GrpE, a nucleotide exchange factor from Acidaminococcus, poses a problem of mixed chemistry: its largely helical site sets aromatic and aliphatic side chains among charged and polar ones, and a binder must accommodate both. The starting design is a 78-residue minibinder with two helices.

Target sequence: MSELEGAFIQVILESWRFAKGYSKLVEKLDLLERQKYRGRYDWYLRKLREQAERAGFVLKEYDEGTVYDPGMAVKALNADEFPEGTSLVVEQMVEPIILRTDGQLVKLGTILVRGKA

Starting binder sequence: QKKKKNKDLFLAFIALFFLKFYKDFFEVAKILARKSGSGGDRGRSLRAFVKKAAAAYGEQAAKVFKIASEAFKKEKKR

Co-folded model of the target and the binder:
Amino acid sequence: MSELEGAFIQVILESWRFAKGYSKLVEKLDLLERQKYRGRYDWYLRKLREQAERAGFVLKEYDEGTVYDPGMAVKALNADEFPEGTSLVVEQMVEPIILRTDGQLVKLGTILVRGKA
Amino acid sequence: QKKKKNKDLFLAFIALFFLKFYKDFFEVAKILARKSGSGGDRGRSLRAFVKKAAAAYGEQAAKVFKIASEAFKKEKKR
């Protein structure tokens, strides 16, 4: 992986984190303002994904509540906190999965998990 | 040629992302700050959350800008 590709991946990751931070603020808004700024959040994520794809990368995420299994290309930071055999779901994406446009894995994503109620 | 094209895409992405996203981030933060100015525990908790988020966001923006600037300078020197 070239030095420039590595730097671009880091910019993508930090930009994705900014977008998620913005989204958390938007969820604090009253309904009308929330709807407006969620639309802007969707636009920003679309632009981020477009630029990543032009550079040869695809970002992949799992929604909160998705059943966690080892076949997912993610590292679960807090999985050791649960008893063996516990059914786990995605609580939060911490970093997205990064693939090349041909589907090759470039970087594992990072998640926090929770026990299924 | 490809490295120059990738650099131009990188700079365009940074410019687009930071100019537009900062503007909307500060709009949302100002709305939340105005609404939290009412007082009470709810207002105090919301103001603290907004302040913490703004500090973290500024820190992340500085990191992104530094990473991009260093990569761009290295490509120019070649």
């Amino acid at each position: 992986m070239s030095e420039l590709e590595g730097a671009f991946i880091q910019v993508i990751l930090e930009s994705w984190r900014f977008a998620k931070g913005y989204s958390k603020l938007v969820e604090k808004l009253d309904l009308l303002e929330r709807q407006k700024y969620r639309g802007r959040y969707d636009w920003y994520l679309r632009k981020l994904r477009e630029q990543a794809e032009r550079a040869g990368f695809v970002l992949k995420e799992y929604d909160e509540g998705t059943v966690y299994d080892p076949g997912m290309a993610v590292k679960a930071l807090n999985a050791d906190e649960f008893p063996e055999g516990t059914s786990l779901v995605v609580e939060q994406m911490v970093e997205p999965i990064i693939l090349r446009t041909d589907g090759q894995l470039v970087k594992l994503g990072t998640i926090l998990v929770r026990g299924k109620a | 040629q490809k490295k120059k094209k990738n650099k131009d895409l990188f700079l365009a992405f940074i410019a687009l992302f930071f100019l537009k996203f900062y503007k909307d981030f500060f709009e949302v933060a100002k709305i939340l700050a105005r609404k939290s100015g009412s007082g009470g525990d709810r207002g105090r908790s919301l103001r603290a959350f907004v302040k913490k988020a703004a500090a973290a966001y500024g820190e992340q923006a500085a990191k992104v800008f530094k990473i991009a600037s260093e990569a761009f300078k290295k490509e120019k020197k070649r």

All structures and outcomes here are computed, so each verdict reflects a model and no assay. Each candidate is built on the incumbent, the best design so far, and judged against it. Mutations are always in the binder.

## Candidate 1

Variant p.Phe21Tyr + p.Ala71Gly has lower predicted affinity than the starting design, which remains the incumbent. Binder Phe21 sits among target Phe18, Ala19, Tyr22 and Tyr44, while Ala71 only grazes the target. The variant cannot be placed reliably. A buried hydroxyl or a helix loosened by glycine could be responsible.

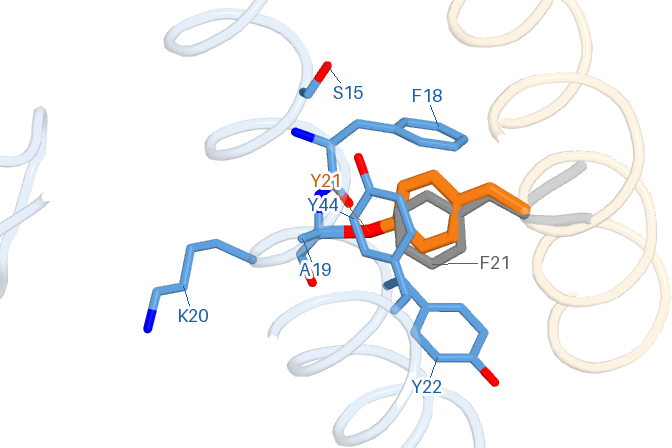
p.Phe21Tyr near target Phe18, Ala19, Tyr22 and Tyr44, with the old side chain gray, the new one orange and target residues blue. Each close-up shows one of several predicted models, with close polar atoms joined by dashes; the description keeps to bonds found in a majority of the models.

## Candidate 2

Predicted binding with p.Phe21Leu + p.Tyr57Leu + p.Gln60Ile improves. Binder Leu21 keeps the same four packing partners, Leu57 adds target Gly21 to its contact with Phe18, and Ile60 settles against target Glu14, Arg17 and Phe18, which glutamine only brushed. Aliphatic side chains may fit better around target Phe18, though no single mutation can be credited. All three carry forward.

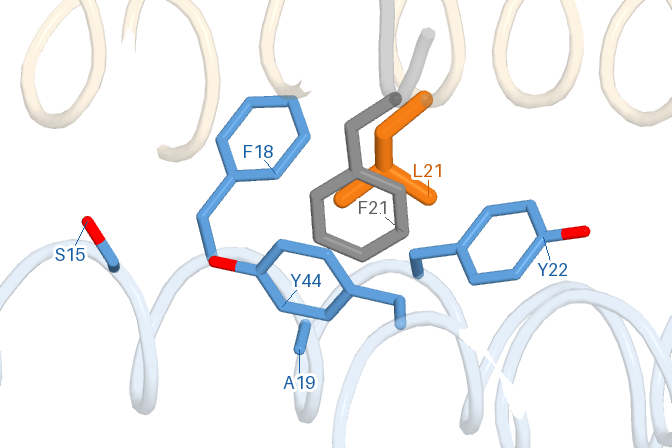
p.Phe21Leu with target Phe18, Ala19, Tyr22 and Tyr44.

## Candidate 3

The predicted effect of p.Phe18Asp + p.Leu32Arg on binding is a large reduction, and both are dropped. In the incumbent, binder Phe18 meets the target's own Phe18, and Leu32 rests on target Leu25, Lys28 and Leu29. No dependable pose emerges, plausibly because charges resist burial in these nonpolar contacts.

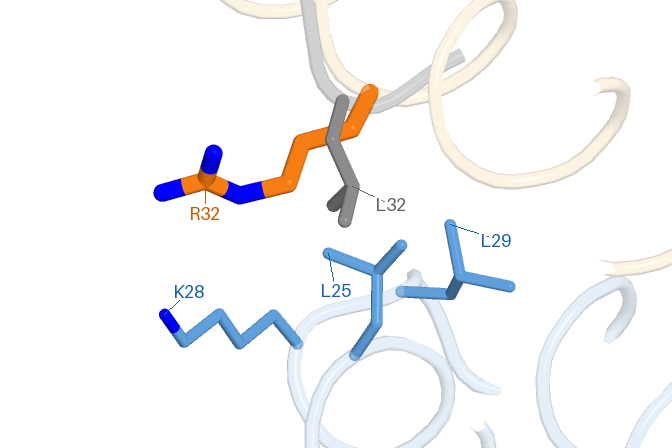
p.Leu32Arg with target Leu25, Lys28 and Leu29.

## Candidate 4

When introduced into the incumbent, p.Lys20Met + p.Leu21Arg + p.Val64Ala is predicted to impair binding and is set aside. Binder Lys20 had leaned on target Trp43, and Val64 on target Val11 and Glu14. The variant's placement is uncertain. Arginine in the aromatic pocket around binder position 21 is a likely culprit, but is not tested alone.

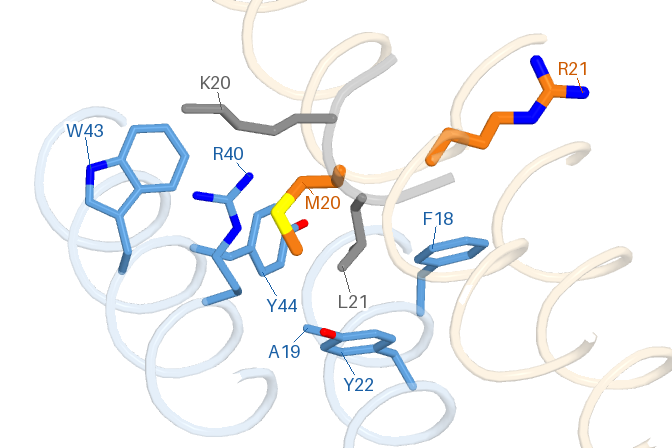
p.Leu21Arg and p.Lys20Met laid onto the earlier pose, with target Phe18, Tyr22, Trp43 and Tyr44.

## Candidate 5

p.Glu27Thr + p.Phe49Leu + p.Lys63Leu is worth a look, because it weakens modelled binding. Binder Thr27 loses glutamate's hydrogen bond to target Tyr37. Leu49 keeps only target Leu25, where phenylalanine also covered Lys24 and Lys28. Leu63 gives up a salt bridge to target Glu14 while gaining packing on Gln10. Any of these losses could matter, and the incumbent stays.

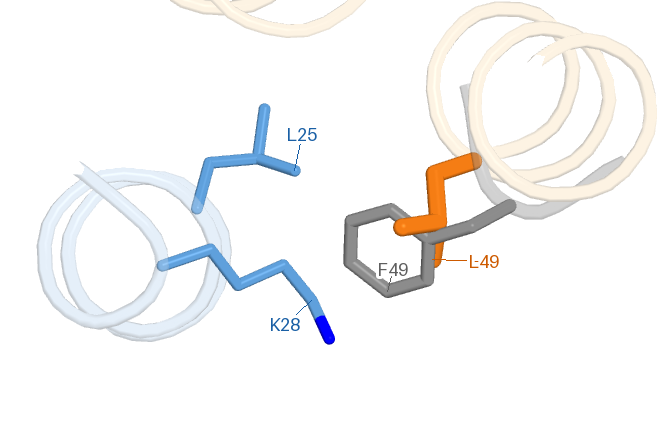
p.Phe49Leu with target Leu25 and Lys28, the old binder laid onto the new pose.

## Candidate 6

Should the binder carry p.Leu9Lys + p.Glu27Pro + p.Glu75Asp, its affinity is expected to fall, so none is kept. Binder positions 9 and 75 lose contacts that were already faint. Pro27 still touches target Tyr37 but cannot hydrogen bond through its side chain, and it may distort the first helix.

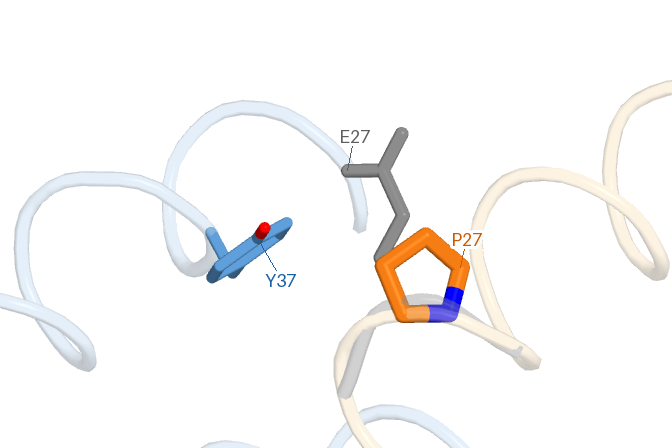
p.Glu27Pro with target Tyr37.

## Candidate 7

Variant p.Phe10Gln shows greatly increased predicted affinity and becomes the incumbent. Binder Phe10 lay on target Phe8 and Val11. Glutamine keeps Phe8 and reaches target Gln51, Arg54 and Ala55, a more polar neighborhood suited to an amide. Binder Leu11 now packs against target Phe8 and Val11, and Ile14 also meets Phe8. Removing the ring apparently lets the helix reseat, with neighbors taking over the hydrophobic work.

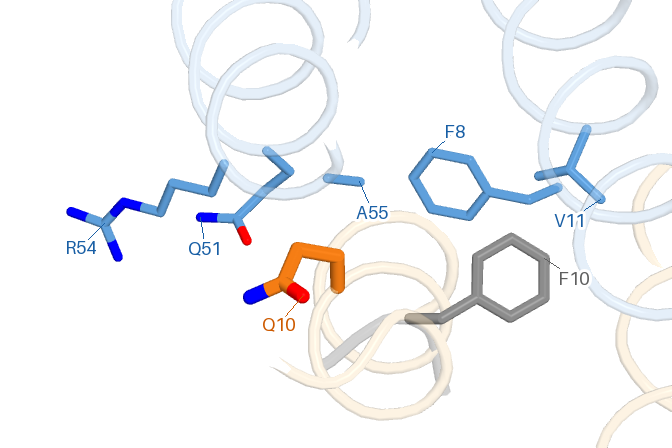
p.Phe10Gln with target Phe8, Val11, Gln51, Arg54 and Ala55.

## Candidate 8

Modelled binding with p.Asp24Pro worsens sharply, and aspartate stays. Proline retains packing on target Tyr37 and Arg40 and adds Tyr22, but forfeits the salt bridge to Arg40. Farther away, binder Gln10 and Leu11 lose contacts. That spread suggests a disturbed helix, since proline has no backbone NH to donate, as well as a lost charge pair.

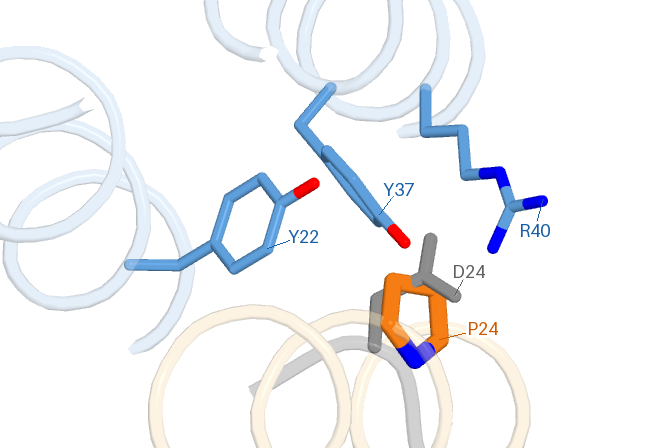
p.Asp24Pro with target Tyr22, Tyr37 and Arg40.

## Candidate 9

The computed effect of p.Asp8Val + p.Ala54Ile on binding is an improvement, and both carry forward. Binder Val8 packs against target Leu4, a nonpolar partner that aspartate hardly reached, and binder Gln10 gains a hydrogen bond to target Gln51. Position 54 has no stable target contact before or after, so contacts do not explain any contribution from Ile54.

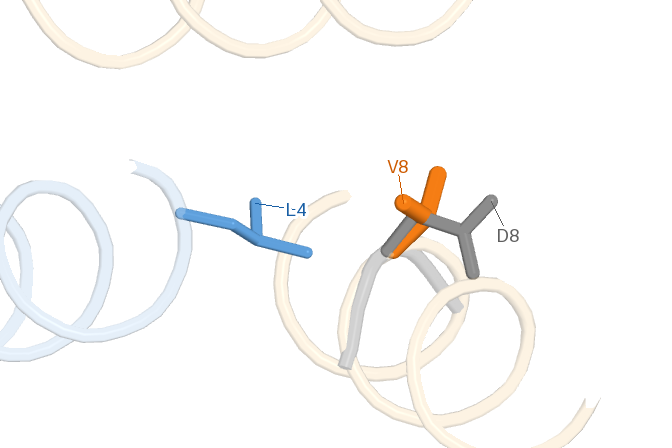
p.Asp8Val with target Leu4.

## Candidate 10

When introduced together, p.Phe17Asn + p.Phe18Leu + p.Lys35Met has little effect on predicted binding, and the incumbent stands. Binder Asn17 keeps target Trp43 and Tyr44 but releases Lys47 and Gln51. Leu18 keeps target Phe18 and Tyr44 but releases Ser15, and Met35 loses salt bridges to target Asp30 and Glu33. New hydrogen bonds, from binder Asn6 to the target's Arg54 backbone and from the binder's Ile14 backbone to target Tyr44, may compensate.

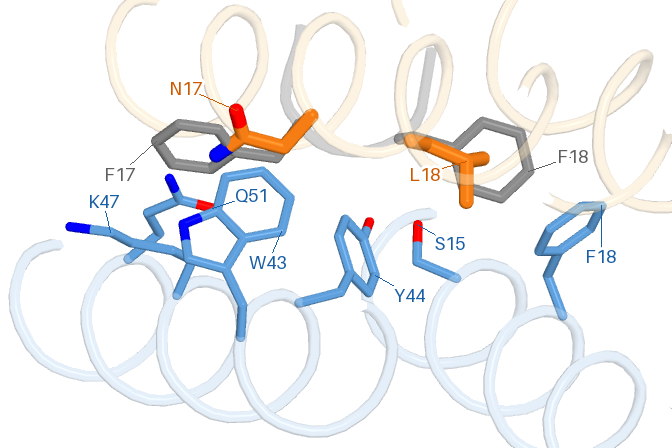
p.Phe17Asn and p.Phe18Leu with target Ser15, Phe18, Trp43, Tyr44, Lys47 and Gln51.

## Candidate 11

p.Lys4Asp + p.Phe49Glu + p.Ala61Lys merits a look, because it impairs predicted binding. Binder Asp4 still touches target Leu4, but Lys61 loses alanine's contact with target Phe18. Glu49 trades packing across target Lys24, Leu25 and Lys28 for a salt bridge to Lys28. The new charge pair probably cannot repay the lost nonpolar contact, and all three are dropped.

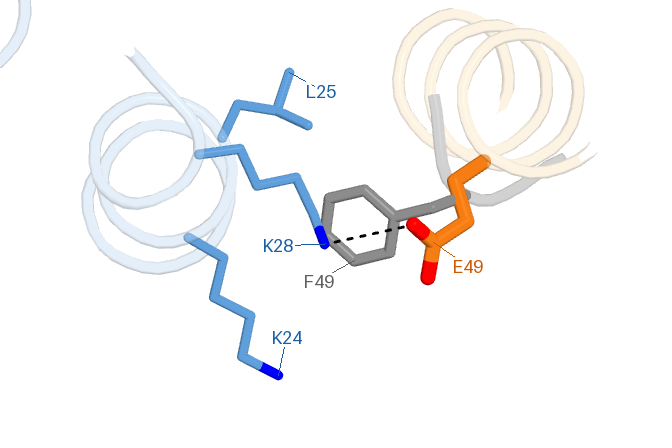
p.Phe49Glu with target Lys24, Leu25 and Lys28.

## Candidate 12

Should the binder carry p.Lys35Met alone, its affinity is expected to hold steady. Methionine only skims target Lys28 and Asp30, and the salt bridges to target Asp30 and Glu33 vanish. These pairs at the interface edge seem to add little, perhaps because water competes for them. Lysine stays.

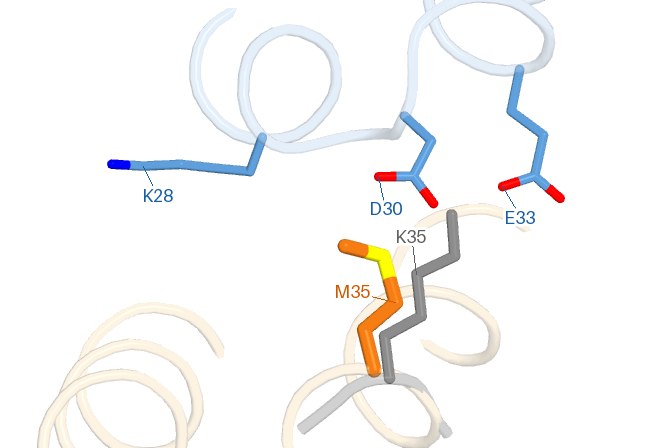
p.Lys35Met with target Lys28, Asp30 and Glu33.

## Candidate 13

Variant p.Phe17Asn + p.Phe18Leu roughly matches the incumbent in predicted affinity and is not adopted. Both smaller side chains again shed partners while staying on target Tyr44, and the same compensating hydrogen bonds appear. Binder Ile14 gains target Val11, while Gln10 loses its hydrogen bond to target Gln51. The two rings appear replaceable, at least as a pair.

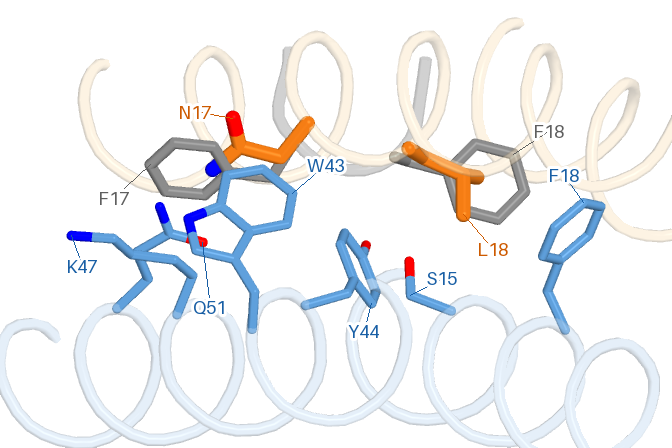
p.Phe17Asn and p.Phe18Leu with target Phe18, Trp43 and Tyr44.

## Candidate 14

Predicted binding with p.Val8Phe + p.Phe49Leu + p.Lys63Asn worsens, leaving the incumbent in place. Binder Phe8 makes only glancing contact with target Leu4, and Leu49 retains just target Lys28. Asn63 stays on target Glu14 and removes a positive charge near target Arg17, but any relief is evidently outweighed. Poorer packing at position 8 or 49 is a plausible cause.

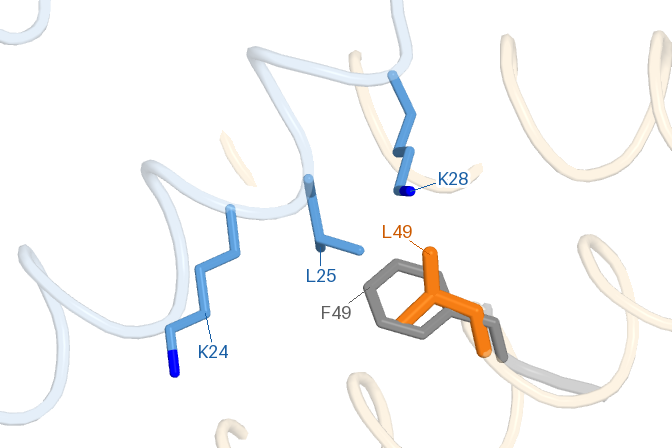
p.Phe49Leu with target Lys24, Leu25 and Lys28.

## Candidate 15

The modelled effect of p.Glu27Lys on binding is about neutral, and glutamate stays. Lysine gives up the hydrogen bond to target Tyr37 and the salt bridge to target Arg40. Tolerance of this charge reversal suggests that the earlier setbacks involving binder position 27 owe more to the accompanying mutations, or to proline's backbone effects, than to lost polar contacts.

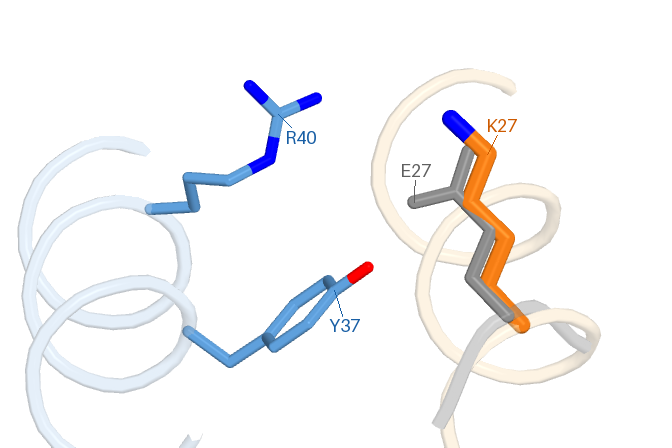
p.Glu27Lys with target Tyr37 and Arg40.

## Candidate 16

When introduced into this binder, p.Leu11Arg is predicted to impair binding severely and is discarded. Leucine covered target Phe8 and Val11, whereas arginine finds no lasting partner. Binder Val8 also loses target Leu4, and binder Gln10 and Phe17 lose packing on target Gln51. This hydrophobic contact likely anchors that end of the helix.

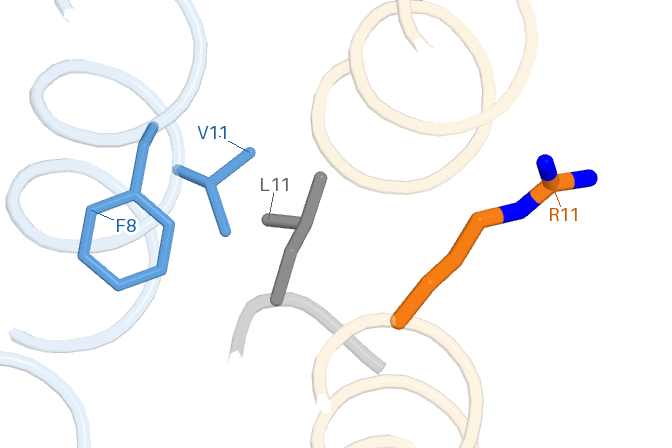
p.Leu11Arg with target Phe8 and Val11.

## Final design

The best design is candidate 9, carrying p.Asp8Val + p.Phe10Gln + p.Phe21Leu + p.Ala54Ile + p.Tyr57Leu + p.Gln60Ile. Its interface is confidently modelled, and its predicted binding is far better than the starting design's.

Final binder sequence: QKKKKNKVLQLAFIALFFLKLYKDFFEVAKILARKSGSGGDRGRSLRAFVKKAIAALGEIAAKVFKIASEAFKKEKKR

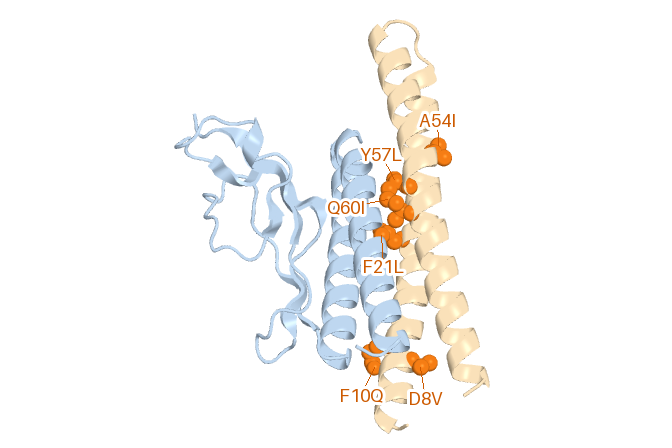
The final complex, with the target pale blue, the binder pale orange and side chains that differ from the start as orange spheres.

## What this target wants

The predictions favor a nonpolar face along the binder's first helix, with glutamine at position 10 reaching target Gln51 and Arg54. Single mutations give the clearest support to that glutamine, to Leu11 on target Phe8 and Val11, and to Asp24, rather than proline, beside target Arg40.

Grouped mutations suggest, less firmly, binder Val8 against target Leu4, aliphatic residues at 21, 57 and 60 around target Phe18, and Leu32 and Phe49 over target Leu25 and Lys28. Every candidate replacing Phe49 fares worse, though none changes it alone.

The salt bridges from binder positions 27 and 35 look dispensable, and 17 and 18 accept asparagine and leucine together. The predictions argue against proline within the first helix and against charge at the nonpolar contacts, most clearly at binder position 11 and probably at 18, 21, 32 and 49.